The surface this binder covers is a strand of the target, flanked on one side by a helix and on the other by loops rich in lysine, histidine and phenylalanine. The target is a LUD domain-containing protein from Cetobacterium, and the binder is a 67-residue minibinder. All structures and binding effects described here are computed, and none has been measured.

Target sequence: MDKNIEWLYNLKAQNMTKILLSKEYDAILVKNLEELKNSMLSKVFLDESFVLDQTPFIESLDFIHSIAKKGCRIYDYKKEPNAILADNFIVGCDFITENGELIFLDDFSSCASLFGPKRVFVIAGINKFIKNLAEFETMAPEILKIRNYFSETSDNFSLIHHGRKFPDKYTIFIVPEDIGF

Starting binder: SRMIEVLDFLKAADYPEINLQKLPDGGYLAIVNSRERDADGDPVYRIYDVDVDDPANRTLLRVIPLN

Predicted complex (target, then binder):
Amino acid sequence: MDKNIEWLYNLKAQNMTKILLSKEYDAILVKNLEELKNSMLSKVFLDESFVLDQTPFIESLDFIHSIAKKGCRIYDYKKEPNAILADNFIVGCDFITENGELIFLDDFSSCASLFGPKRVFVIAGINKFIKNLAEFETMAPEILKIRNYFSETSDNFSLIHHGRKFPDKYTIFIVPEDIGF
Amino acid sequence: SRMIEVLDFLKAADYPEINLQKLPDGGYLAIVNSRERDADGDPVYRIYDVDVDDPANRTLLRVIPLN
């Protein structure tokens, strides 16, 4: 990677991490994917249940094997309706604004289901950063077309805008990389 | 836009967790959570029907227990 691009990505990640900390999330800047996996696994409690996004990026991390070795129950949300009752969600967000707003367009985590778990681990690369909600309005239809192939425009999303009333719920891992979807 | 006005109103009302669904008439269904509890001490969500023309003119439809 070009050293100037790497420096820029690290700066963007540092600035967003500071914004998220100011909104009282537990925001963590990780250096790379190995540090992401190690940091997340260090926060796994035994005997708790998990559900994970099935996006290409999250599946590429192969957390299911590591979490299962710790004896945790893992739901498959495509097969098990009780997955929304999991203690822990591991999700990607679709956008983070410079006002510390986390935006989720994912079907299984989009509704009040995101409100229920004890912990939500959010993973975001620098490609998820946007300036404000006006940019979200512009970009969301395009992202949904790519994700859902011939899908209709989104009319359902979740937005979290601070962690103040939910101590210890939201852990946001910021990756200084473009991680795709 | 109307969506941003609705979100700004809900954020100002201090609902940290917001789910928003656009309705066919152009209004919004909002599900919100601020760790509110009902009179029995049970945690609740709120569901609002948010007016298409005025976000401050919202109708509480439901209070839903989390349990």
């Amino acid at each position: 990677m070009d050293k100037n691009i790497e420096w820029l990505y690290n700066l963007k990640a540092q600035n967003m991490t500071k914004i998220l900390l100011s909104k009282e999330y537990d925001a963590i800047l990780v250096k790379n994917l190995e540090e992401l996996k190690n940091s997340m696994l260090s926060k796994v409690f035994l005997d708790e249940s998990f559900v994970l996004d099935q996006t290409p990026f999250i599946e590429s991390l192969d957390f299911i094997h590591s979490i299962a070795k710790k004896g945790c129950r893992i739901y498959d949300y495509k097969k098990e309706p009780n997955a929304i009752l999991a203690d822990n969600f591991i999700v990607g967000c679709d956008f983070i604004t410079e006002n510390g707003e986390l935006i989720f367009l994912d079907d299984f985590s989009s509704c009040a289901s995101l409100f229920g778990p004890k912990r939500v681990f959010v993973i975001a690369g620098i490609n998820k950063f946007i300036k404000n909600l006006a940019e979200f309005e512009t970009m969301a239809p395009e992202i949904l077309k790519i994700r859902n192939y011939f899908s209709e425009t989104s009319d359902n999303f979740s937005l979290i805008h601070h962690g103040r009333k939910f101590p210890d719920k939201y852990t946001i891992f910021i990756v200084p990389e473009d991680i795709g979807f | 836009s109307r969506m941003i006005e609705v979100l700004d109103f809900l954020k100002a009302a201090d609902y940290p967790e917001i789910n928003l669904q656009k309705l066919p008439d152009g209004g919004y269904l909002a599900i919100v959570n601020s760790r509110e509890r009902d009179a029995d001490g049970d945690p609740v969500y709120r569901i609002y029907d948010v007016d298409v023309d005025d976000p401050a003119n919202r109708t509480l439809l439901r209070v839903i227990p989390l349990n």

The binder's first strand pairs with the target's strand around F157 and L159, while its first helix rests against target residues L133 to E137. Residue numbers up to 67 below belong to the binder, and all higher ones to the target. Each new design is made from the best design so far and compared with it.

What does S34E do in the binder's second strand? S34 only grazes the target's K165 and F166. Predicted binding is improved, and the mutation is kept. E34 forms a salt bridge with K165, so the gain likely comes from a longer, negative side chain reaching the lysine.

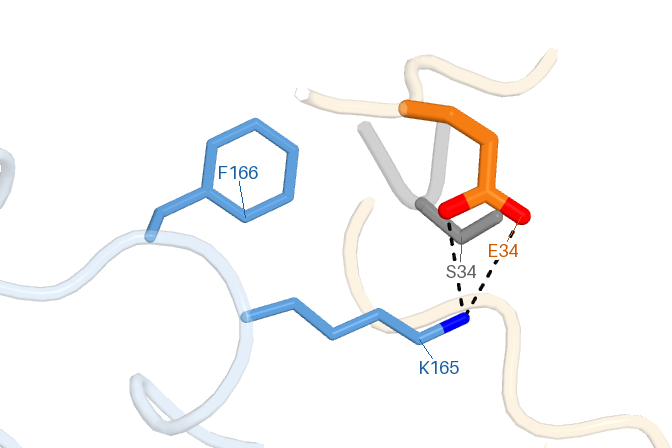
S34E beside target K165 and F166, with the old side chain in gray, the new one in orange and target residues in blue. In every panel, a dashed line is a polar contact in that particular model; the description keeps to bonds found in a majority of the models.

How does the first strand respond to L20E? L20 shares a backbone hydrogen bond with the target's F157 and packs against it. Predicted binding is far weaker, and the model finds no reliable way to place the binder. Pressing a charge against an aromatic ring probably costs too much.

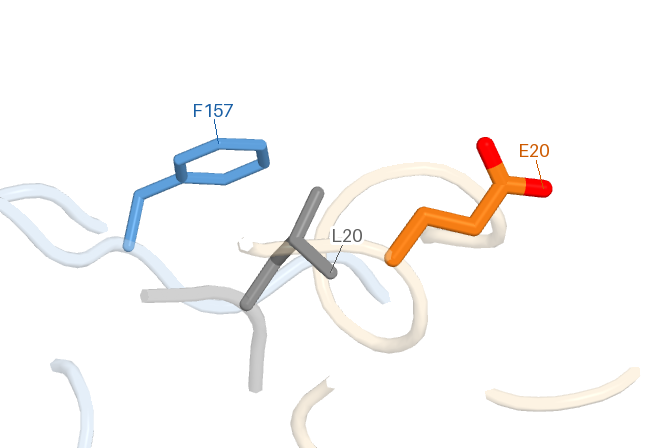
L20E near target F157, with the variant laid onto the earlier design's pose.

What about L20F, which offers F157 a ring in place of that leucine? Predicted binding is essentially unchanged, so leucine stays. F20 keeps both the packing and the backbone bond, suggesting that this site needs hydrophobic character more than one exact shape.

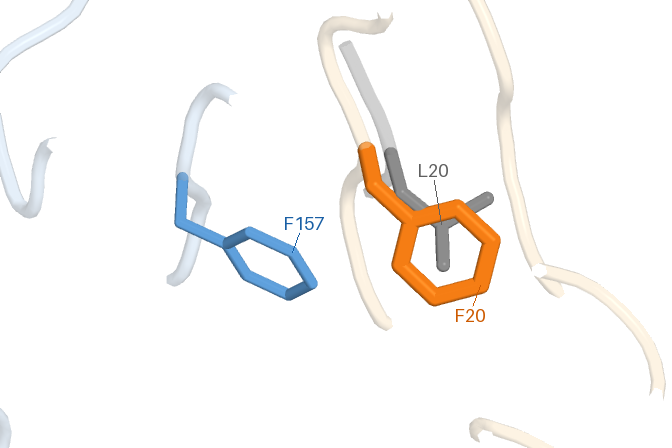
L20F next to target F157.

What happens next door with N19F? N19 hydrogen-bonds to the target's N156 and S158 and to the backbone of F157. The design comes out about level in the prediction and is not kept. F19 packs against target S110, F115 and N156, which may make up for the lost hydrogen bonds.

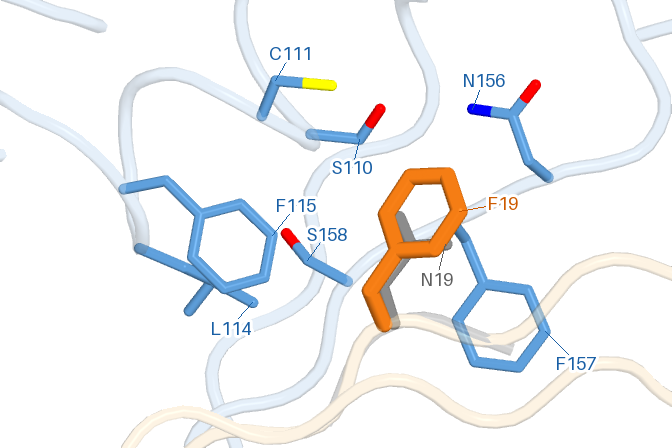
N19F among target residues including S110, F115, N156 and S158.

How does E17M fare on the same strand? E17 lies against target L114, I160, F166 and Y170, with a salt bridge to K169 and a hydrogen bond to Y170. Predicted binding hardly moves, and glutamate stays. M17 packs on L114, F115 and I160, so the polar contacts appear to be replaceable.

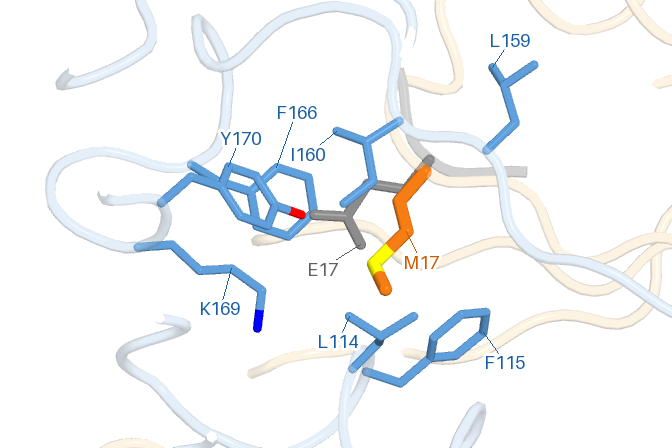
E17M with target residues including L114, F115, I160, K169 and Y170.

What does I47M do in the third strand? I47 packs against the target's F115. The mutation is predicted to weaken binding and is dropped. M47 makes no lasting contact with the target, and binder N33 and Y45 lose some of theirs. Branched isoleucine may hold this edge in place better than flexible methionine.

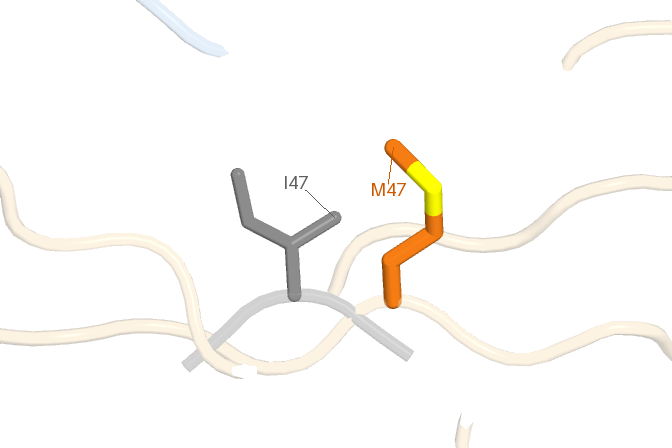
I47M, with the old binder laid onto the new pose and no target residue near enough to draw.

What follows from reversing a charge in the first helix with K11E? K11 forms a salt bridge with the target's E101 and packs against H161. This design comes out ahead in the prediction and becomes the best design so far, carrying S34E + K11E. E11 gives up the salt bridge, but hydrogen-bonds to H161 and packs against both H161 and H162. An acid seems the better partner for these histidines, which can donate hydrogen bonds.

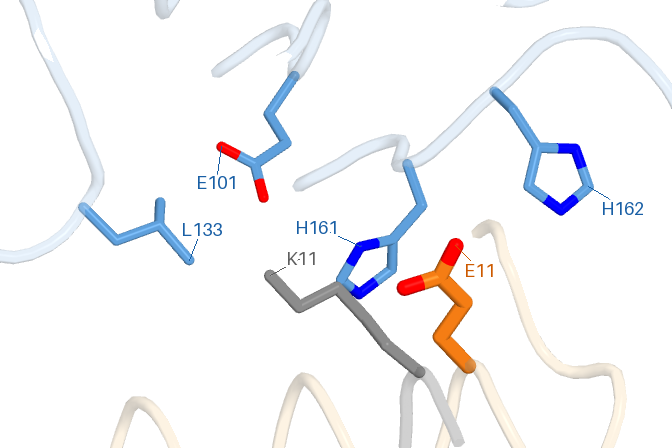
K11E with target E101, L133, H161 and H162.

How does a large aromatic residue do at position 34, in E34W? E34 holds the salt bridge to target K165. Predicted binding is reduced, so glutamate remains. W34 packs on the lysine but cannot balance its charge, which probably explains the drop. Binder D14 also loses its backbone hydrogen bond to K165.

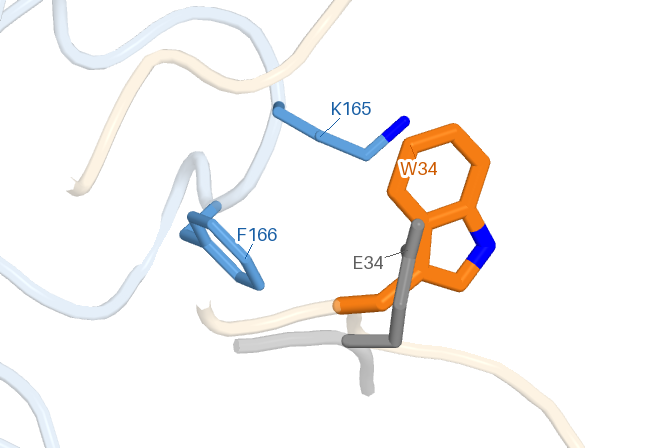
E34W beside target K165 and F166.

And E34N, which replaces that same salt-bridging glutamate with a neutral amide? It falls far behind in the prediction and is set aside. N34 hydrogen-bonds to target K165, while binder I47 loses its contact with F115. Serine, tryptophan and asparagine all trail glutamate, which points to charge as the useful feature. The contacts do not settle why asparagine suffers so much.

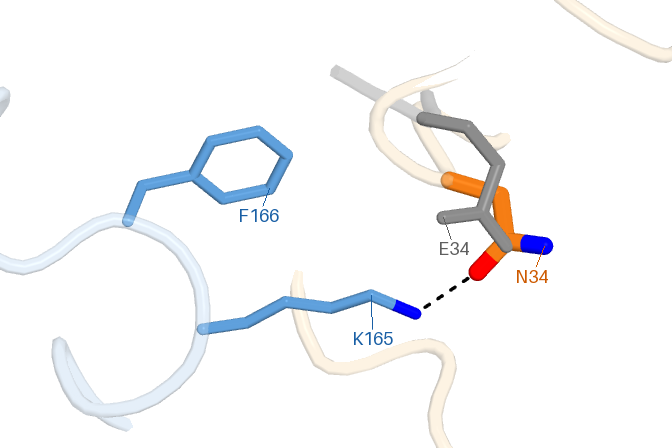
E34N beside target K165 and F166.

What is the effect of Y45V in the third strand? Y45 packs against target F115, G116 and K169, and hydrogen-bonds to K169 and the backbone of P117. Predicted binding stays about the same, and tyrosine is retained. V45 has no persistent target contact, but binder R35 and L66 now reach the target's K118, perhaps compensating. A residue can touch a great deal and still be replaceable.

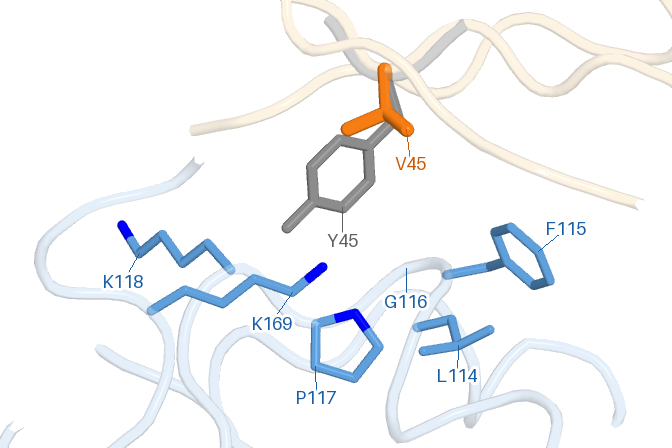
Y45V by the target stretch from L114 to K118, along with K169.

What does D14G do in the loop after the first helix? D14 engages target K165 through packing, a salt bridge and a backbone hydrogen bond. Predicted binding is sharply reduced, so aspartate stays. G14 keeps only the backbone bond, and the salt bridge from binder E34 to K165 disappears too. The two acids may hold the lysine together, and glycine may also loosen the loop.

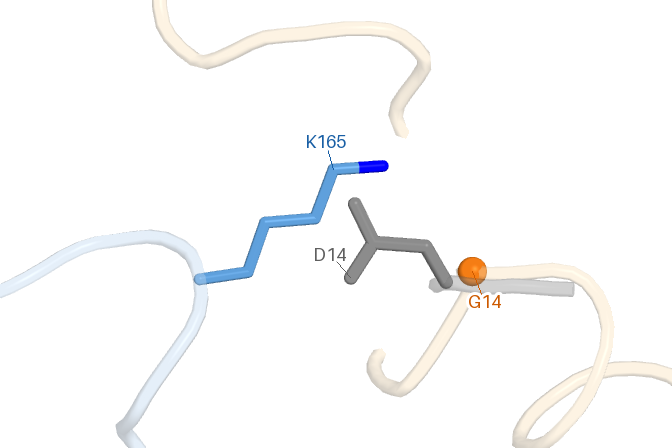
D14G next to target K165.

What about D8N, in the first helix? D8 makes only glancing contact with the target's H161. Predicted binding is unchanged, and the mutation is not adopted. N8 is just as peripheral, so the charge here probably matters little.

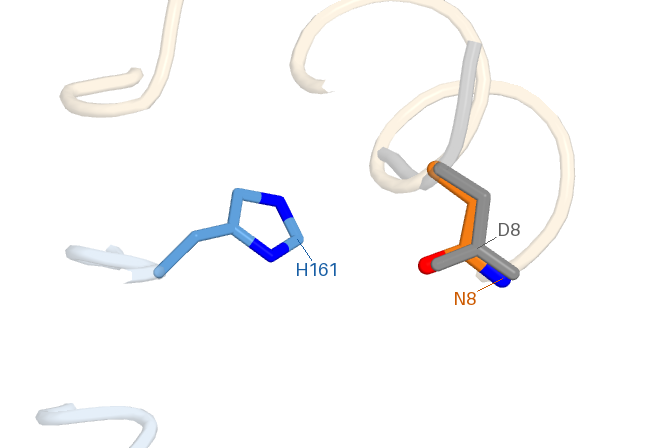
D8N near target H161.

How does the first strand take E17P? E17 packs into the target patch around I160 and F166 and makes polar contacts with K169 and Y170. Predicted binding is much weaker, and the design is discarded. P17 still touches L114, I160 and F166, but neighboring binder residue P16 loses its backbone hydrogen bond to H161. Since methionine also lacks the polar contacts and is tolerated, the likely problem is proline's constrained backbone disturbing the strand pairing.

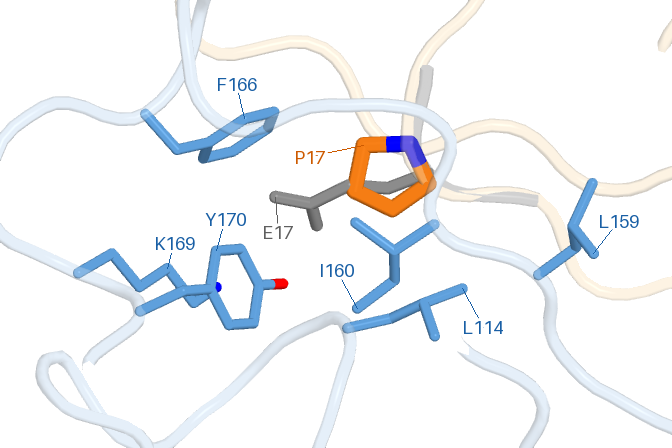
E17P with target residues including L114, I160, F166, K169 and Y170.

And what if E17S puts a small side chain in place of that same well-connected glutamate? The prediction shows little difference, so E17 stays. S17 touches only target F166. This supports the idea that position 17 needs a strand-compatible backbone more than any particular side-chain contact.

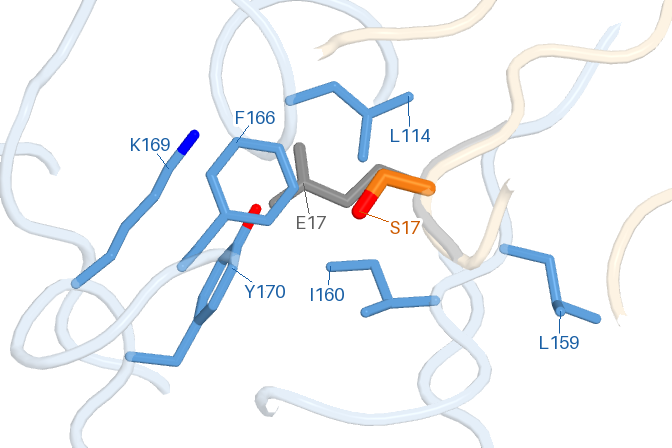
E17S with target residues including L114, I160, F166, K169 and Y170.

What does P16T do just before the strand? P16 makes a backbone hydrogen bond with target H161 and packs on H162 and K165. The two designs come out roughly even in the prediction, and proline is kept. T16 preserves the backbone bond and packs on H161 and H162, so the ring itself seems unnecessary.

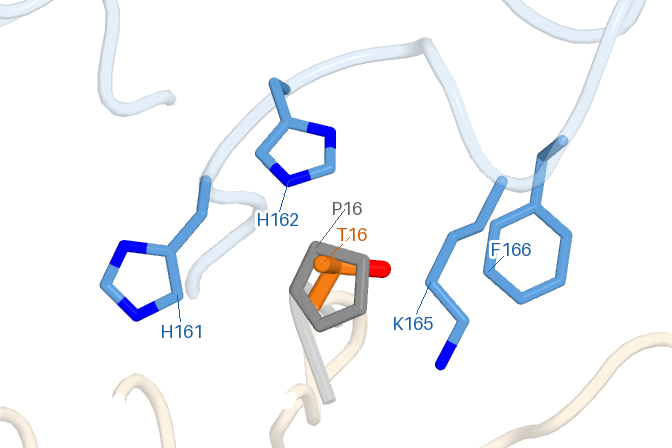
P16T with target H161, H162, K165 and F166.

How does I18A play out within the first strand? I18 pairs with the target's L159, backbone to backbone. The mutation is predicted to weaken binding greatly and is rejected. The binder shifts, A18 makes a backbone hydrogen bond to H161 instead, and helix residues M3, I4 and L7 each lose a target contact. Isoleucine favors strands and may brace the binder's own fold, which could explain why it matters when its target contact runs through the backbone.

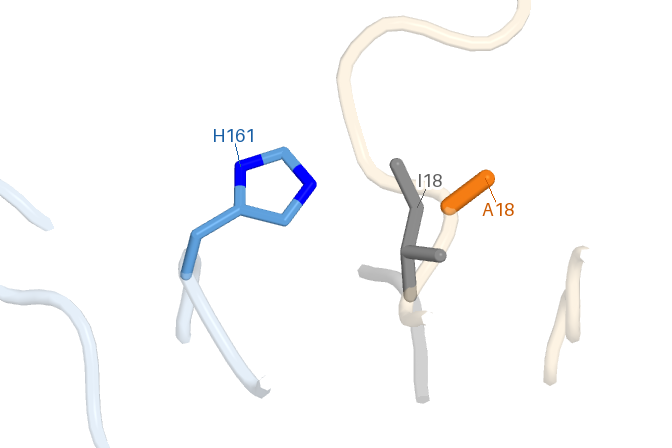
I18A near target H161, with the old binder laid onto the new pose.

What comes of R35H in the second strand? R35 packs on target F166 and forms a salt bridge with D168. Predicted binding is far weaker, so arginine stays. H35 keeps the packing but loses the salt bridge, probably because histidine is shorter and mostly uncharged.

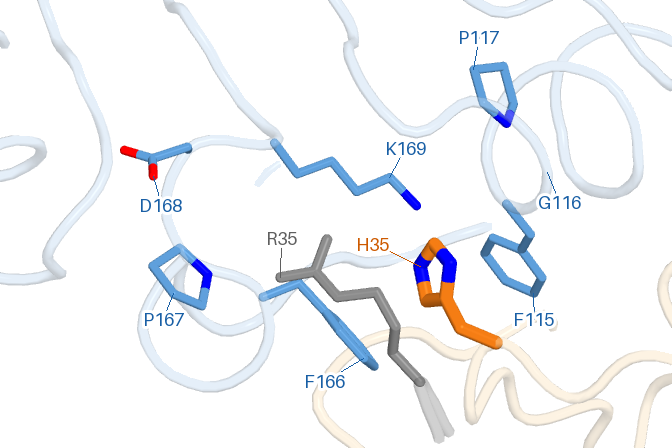
R35H with target residues including F166, P167, D168 and K169.

The best design overall is K11E + S34E. Its predicted binding is much stronger than that of the starting binder, and its interface is modelled with confidence.

Final binder: SRMIEVLDFLEAADYPEINLQKLPDGGYLAIVNERERDADGDPVYRIYDVDVDDPANRTLLRVIPLN

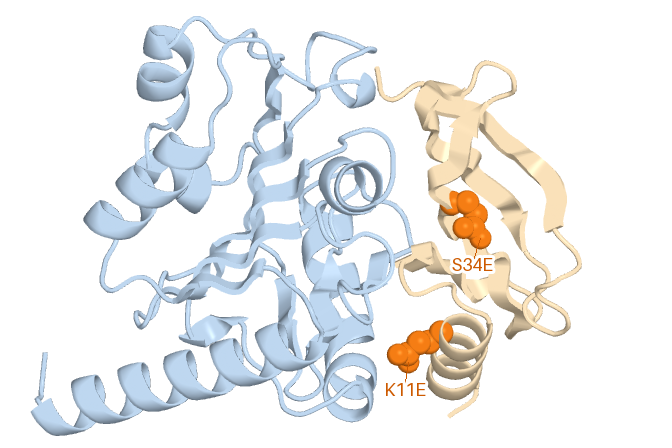
The final complex, with the target in pale blue, the binder in pale orange and the side chains that differ from the start as orange spheres.

For this target, the predictions favor a binder that pairs backbone to backbone with F157, L159 and H161. On the binder, that goes with isoleucine at 18 and a hydrophobic side chain at 20, either leucine or phenylalanine. Isoleucine at 47 suits the target's F115. Around this core, the predictions favor aspartate at 14 and glutamate at 34 for K165, glutamate at 11 for H161 and H162, and arginine at 35 for D168.

Binder positions 8, 16, 19 and 45 tolerate the substitutions tried, and 17 accepts methionine or serine. The changes the predictions argue against are proline at 17, alanine at 18, an acid at 20, methionine at 47, and the loss of the charged side chains at 14, 34 and 35.